Mutations in a minibinder against plasmid maintenance system killer

The target is the plasmid maintenance system killer protein.

Target sequence: MIRSFADTETERIWNRDRSRKLPPDIQRPALRKLRQLNRIVSPHDLLIPPGNRFEELKGARKGTYSIRINAQWRITFRWEDGSAIDVRIEDYHR

Starting minibinder sequence: ELYRMEARVPVSELAKKLDFLVGTFGLEVETVLEQNGLEPKEVRLSAEARREGDIITIVFRLTLA

Backbone model:
């Protein structure tokens, strides 16, 4: 389950509030992905569905996992003690 | 068929993961209905499971009614 968020806008989406800072067209899809994330038993559950493009990030962000919202946006999180922590909706570093 | 989701799960993990699988399918169904302008009454949900040794394969399907 989700234990913490890394920013206010992600928490706002989780609480079903609109964000003025995030694109309107990603907010419902992002909430659906957050609801999926809240149900996992382990990070590798997110290999389903394949469209999540589940991965562990590299380098300075090693230990952070990622699932895709669309071509430009993703959800990142860390996994600690059976929970997702530091959950964030973020733009890819293109 | 409008949408299909398949999962392969160890039998020993089925009870733990079933809520995640059903919930995930439900969220994908919501997406497909929204994208296609469909009402729940216009579709049929089904799931089929088979066991091969220590693995259960579950196939979830969304079809037009």
């Amino acid at each position: 389950m989700i234990r913490s968020f890394a920013d206010t806008e992600t928490e706002r989406i989780w609480n079903r509030d609109r964000s003025r800072k995030l694109p309107p067209d990603i907010q419902r899809p992002a909430l659906r992905k957050l609801r999926q994330l809240n149900r996992i038993v382990s990070p590798h559950d997110l290999l389903i569905p394949p469209g999540n493009r589940f991965e562990e990030l590299k380098g300075a962000r090693k230990g952070t996992y990622s699932i895709r919202i669309n071509a430009q946006w993703r959800i990142t999180f860390r996994w600690e003690d059976g929970s997702a922590i530091d959950v964030r909706i973020e733009d890819y570093h293109r | 068929e409008l949408y299909r989701m398949e999962a392969r799960v160890p039998v020993s993990e089925l009870a733990k993961k079933l809520d995640f699988l059903v919930g995930t399918f439900g969220l994908e169904v919501e997406t497909v209905l929204e994208q296609n302008g469909l009402e729940p009454k216009e579709v049929r949900l089904s799931a089929e499971a088979r066991r091969e040794g220590d693995i259960i394969t579950i196939v979830f399907r969304l079809t037009l009614a």

All structures and binding effects described here are computed estimates, and only experiments could confirm them.

The first trial makes L27R in the starting design, which serves as the template until a variant improves on it. The predicted effect is strongly negative. Leu27, in the binder's first helix, rests against target Arg32, Arg35 and Gln36, whereas the mutant cannot be placed reliably on the target. A positive charge among these arginines probably causes repulsion.

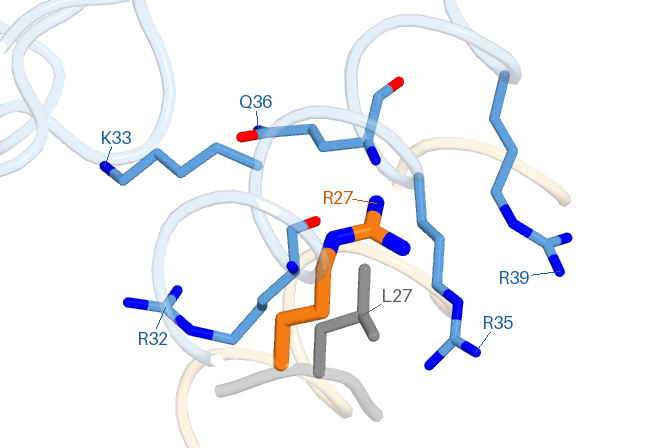
L27R, with the old side chain in gray, the new one in orange, and target Arg32, Lys33, Arg35, Gln36 and Arg39 in blue. In every panel, a dashed line is a polar contact in that particular model; only those that persist from model to model count as bonds in the text.

E34N, farther along the same helix, is predicted to be deleterious. The template's Glu34 forms salt bridges with target Arg28 and Arg32, which a shorter, neutral asparagine cannot reproduce. That loss is a likely cause, although the mutant's binding geometry is uncertain.

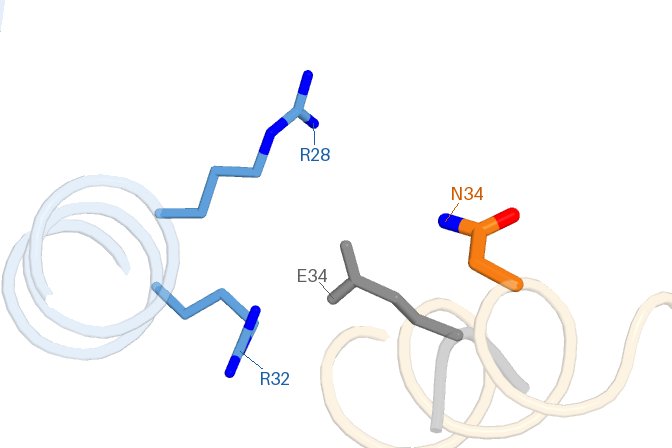
E34N with target Arg28 and Arg32.

With A7L and F20I together, predicted affinity is much lower. Ala7, on the binder's first strand, only grazes target Ile48, while Phe20 in the helix lies against target Gln36, Arg39, Ile40 and Asp45. No dependable model of the complex emerges. Losing the broad aromatic ring may be costly, but the two mutations cannot be judged separately.

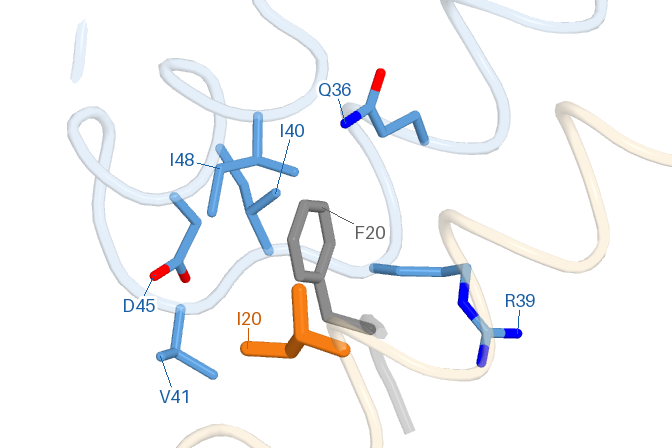
F20I with target Gln36, Arg39, Ile40, Val41, Asp45 and Ile48.

The helix mutation D19N is predicted to be beneficial, and this variant becomes the template. Asp19 makes a salt bridge and a backbone hydrogen bond with target Arg39, which Asn19 hardly reaches. Binder Lys16 also loses contact with target Val41. These losses do not explain the gain, but they show that a modelled salt bridge can be dispensable.

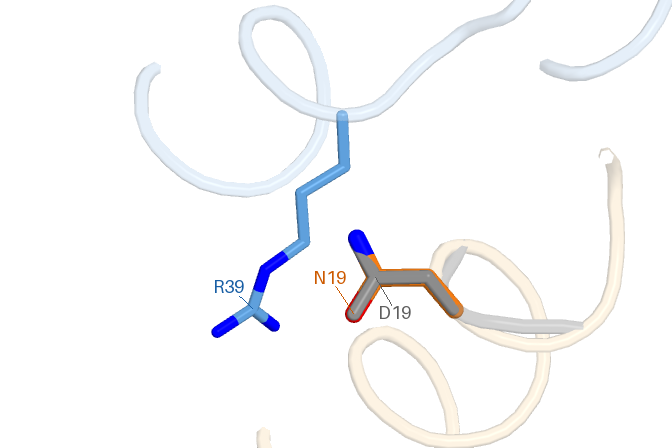
D19N beside target Arg39.

When K17E is added to this template, the modelled interaction gets much weaker. Lys17 in the helix pairs with target Asp45, and reversing its charge leaves no well-defined binding mode. The likely reason is that an attraction becomes a repulsion between two carboxylates.

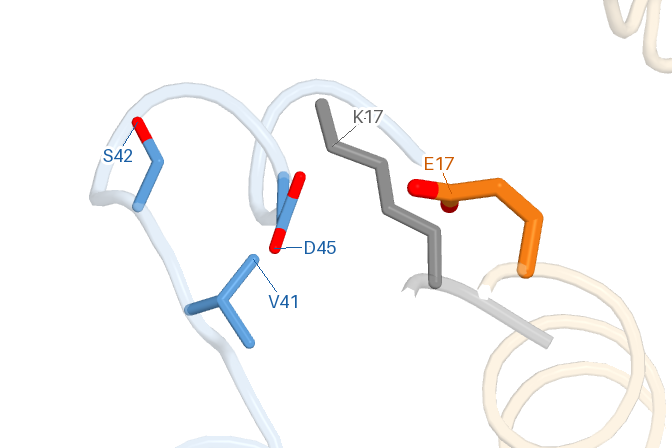
K17E with target Val41, Ser42 and Asp45.

E34M has a strongly negative predicted effect. Methionine is long and flexible, but it has no charge to sustain the salt bridges to target Arg28 and Arg32, and the binder's placement becomes uncertain. Together with the asparagine result, this suggests that position 34 needs its negative charge.

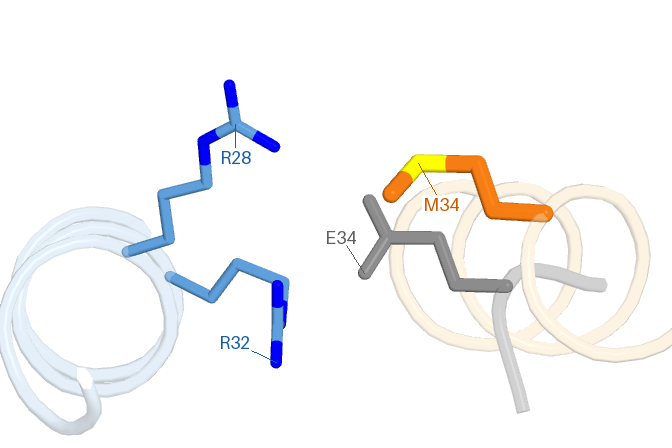
E34M with target Arg28 and Arg32.

Predicted affinity is lower with L33A. Neither leucine nor alanine at this helix position keeps a consistent contact with the target. Elsewhere, binder Glu30 trades its salt bridge to target Arg32 for simple packing, and binder Met5 gains contact with target Pro49. The effect seems indirect, perhaps through the way Leu33 supports the helix.

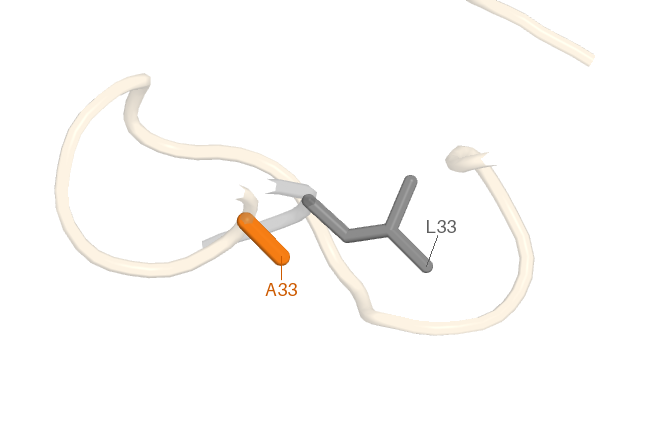
L33A, with no target residue near enough to be drawn.

M5Q, on the first strand, is predicted to be deleterious. Both side chains lie against target Ile48, but a polar amide is probably a poorer partner than methionine for that hydrocarbon surface. Binder Leu27 also loses its contact with target Arg32.

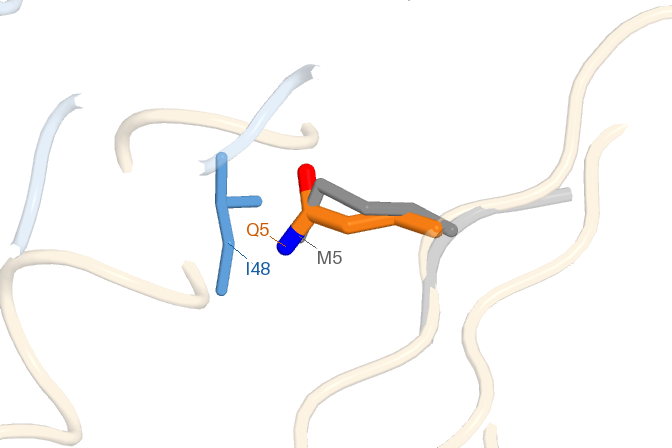
M5Q beside target Ile48.

With L27D, the modelled interaction gets much stronger, and the mutation joins D19N in the template. Aspartate touches target Arg32 and Gln36 and forms salt bridges with Arg35 and Arg39, where leucine could offer only packing. Binder Phe20 gains contacts with target Leu46 and Ile48, while binder Thr24 exchanges its hydrogen bond to target Gln36 for packing. The opposite outcomes of aspartate and arginine point to charge complementarity at position 27.

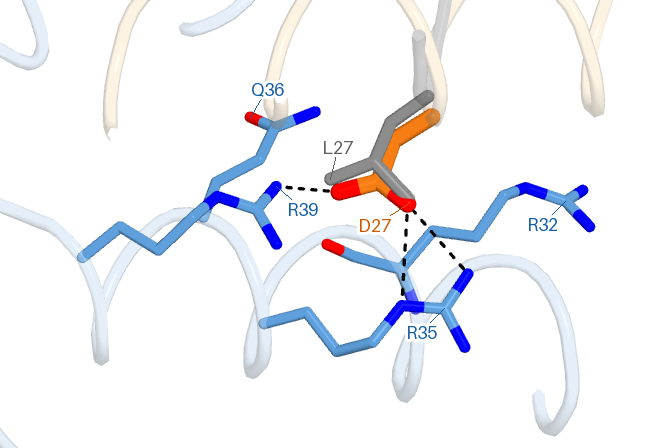
L27D with target Arg32, Arg35, Gln36 and Arg39.

The next trial combines D27V and E34Q, and the predicted effect is strongly negative. The pair removes the carboxylates that engage target Arg35 and Arg39 from position 27 and Arg28 and Arg32 from position 34, and no reliable complex is predicted. This fits the earlier results at both positions, though each mutation's share is unknown.

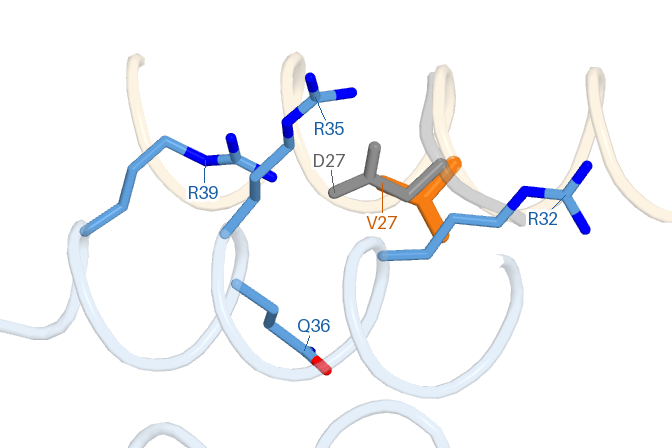
D27V with target Arg32, Arg35, Gln36 and Arg39.

Pairing K17H with N19W lowers predicted affinity. His17 touches target Val41 and replaces lysine's salt bridge to Asp45 with a hydrogen bond. Trp19 leans on target Arg39, which asparagine only brushes. The added packing may fail to make up for the lost ion pair, but the trial isolates neither mutation.

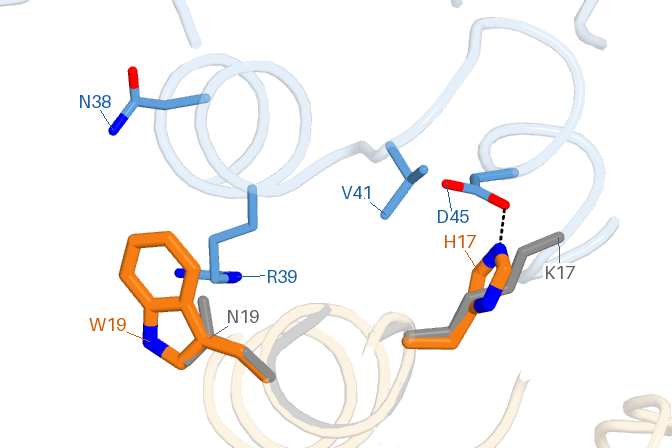
K17H and N19W with target Asn38, Arg39, Val41 and Asp45.

K17N alone makes the modelled interaction weaker. Lysine both lies against target Asp45 and pairs with its charge, whereas the shorter asparagine scarcely meets it. Binder Leu21 gains a contact with target Ile48, apparently too little to compensate. Every variant at position 17 is consistent with a preference for a long, positively charged side chain.

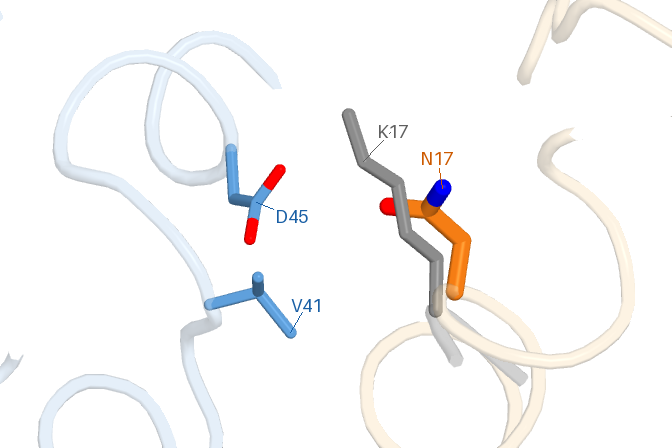
K17N with target Val41 and Asp45.

G23S, within the helix, is predicted to be strongly deleterious. Gly23 makes a backbone hydrogen bond to target Arg39, while serine packs against that residue instead. Binder Phe20 loses its contacts with target Leu46 and Ile48, although binder Met5 and Leu21 pick up target Pro49 and Ile48, respectively. Even a small side chain here may keep the helix from seating closely.

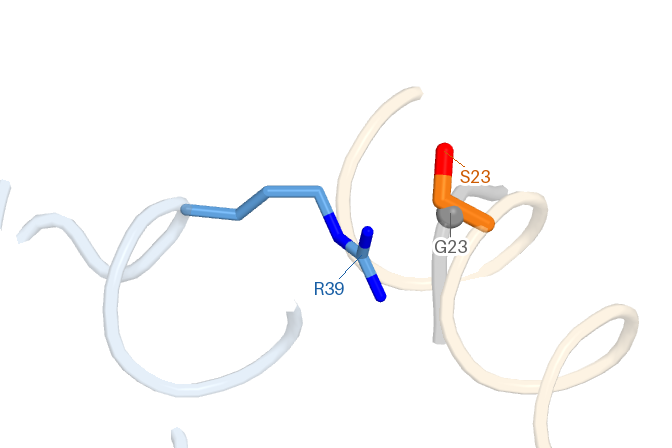
G23S beside target Arg39.

For A7Y combined with F20Y, predicted affinity is much lower. Tyr7 makes fuller contact with target Ile48 than alanine does. Tyr20 keeps most of phenylalanine's contacts and hydrogen bonds to the backbone of target Asp45 and Ile48, but no longer packs against Ile48. Binder Glu28 also loses its salt bridge to target Lys33. Extra bulk or the cost of burying a hydroxyl may outweigh the new bonds, and either mutation could be responsible.

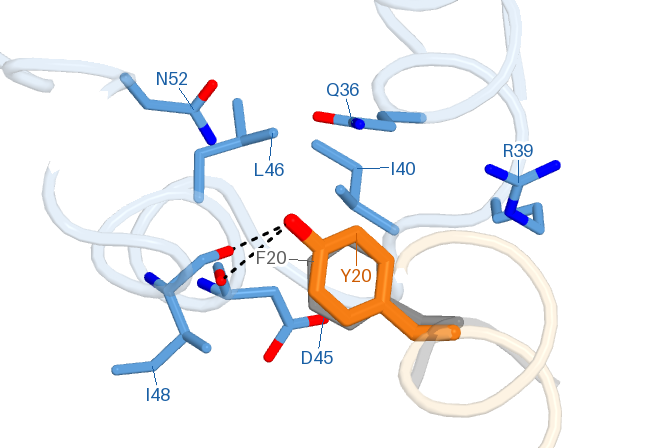
F20Y with target Gln36, Arg39, Ile40, Asp45, Leu46, Ile48 and Asn52.

The predicted effect of E30Q is negative. In the current template, Glu30 in the helix rests on target Arg32 and forms a salt bridge with Arg35. Glutamine, nearly the same shape, keeps the packing but loses the bridge, which suggests that the charge itself matters.

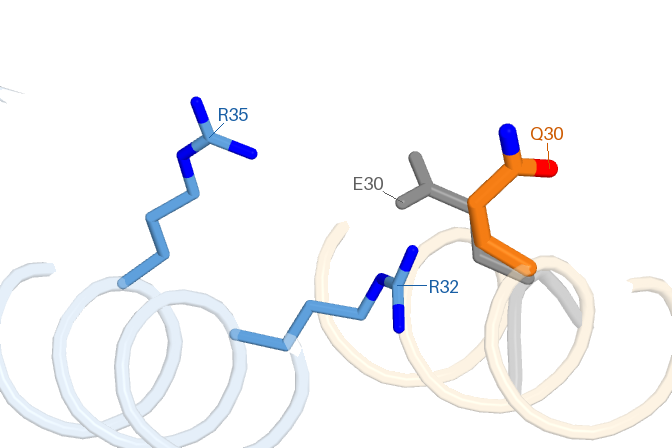
E30Q with target Arg32 and Arg35.

When E30D and E34A are made together, the modelled interaction gets much weaker. Neither new residue holds a steady contact, so the glutamates' salt bridges to target Arg28, Arg32 and Arg35 disappear, as does the one between binder Glu28 and target Lys33. Aspartate keeps the charge but may lack the reach, although its effect cannot be separated from the loss of Glu34.

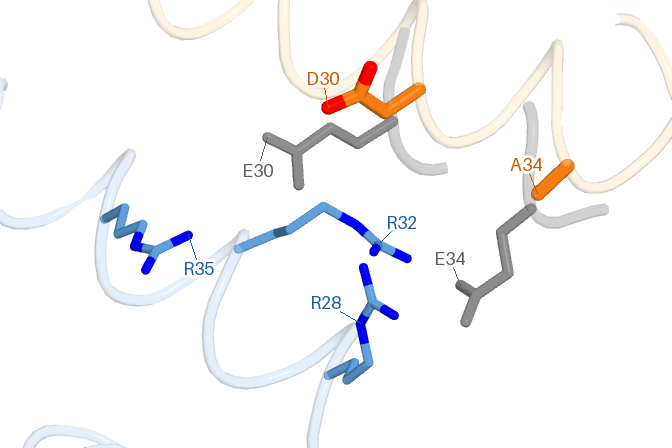
E30D and E34A with target Arg28, Arg32 and Arg35.

A15P together with T31Q is predicted to be beneficial, and both enter the template. Helix position 15 has no consistent target contact before or after. At position 31, threonine's hydrogen bond to target Arg32 gives way to glutamine packing against the same residue. Binder Glu30 gains a salt bridge with target Arg28, and binder Leu21 meets target Ile48. A small adjustment of the helix could account for this, but neither mutation can be credited alone.

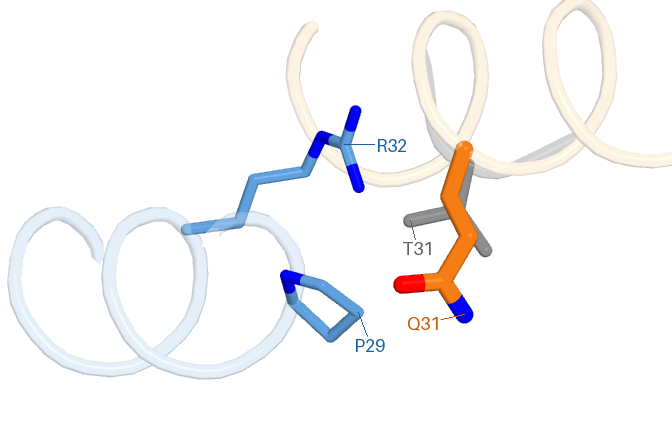
T31Q with target Pro29 and Arg32.

The best design overall carries A15P, D19N, L27D and T31Q. Its interface is modelled with confidence, and its predicted affinity is much higher than that of the starting design.

Final sequence: ELYRMEARVPVSELPKKLNFLVGTFGDEVEQVLEQNGLEPKEVRLSAEARREGDIITIVFRLTLA

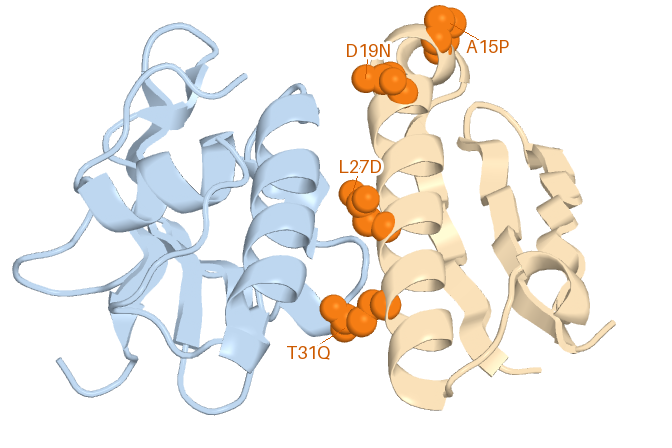
The whole final complex, with the target in pale blue, the binder in pale orange, and side chains that differ from the start as orange spheres.

Against this target, the predictions favor a helix that presents acidic side chains to the basic patch of Arg28, Arg32, Arg35 and Arg39. On the binder, Asp27 gives the largest predicted gain, and glutamate is preferred at positions 30 and 34, while Glu28 pairs with target Lys33. Charge has to suit the local partner: binder position 17 favors lysine opposite target Asp45, and position 19 does better with neutral asparagine than with aspartate.

The favored nonpolar contacts center on binder Phe20, which reaches target Ile40, Leu46 and Ile48, with binder Met5 and Leu21 also covering Ile48. Glycine suits position 23 next to target Arg39, and binder Pro15 and Gln31 are supported only as a pair. The predictions argue against a positive charge at binder position 27, neutral replacements at 30 or 34, loss of the positive charge at 17, glutamine at 5, serine at 23, trimming Leu33 to alanine, and replacing Phe20 while enlarging Ala7.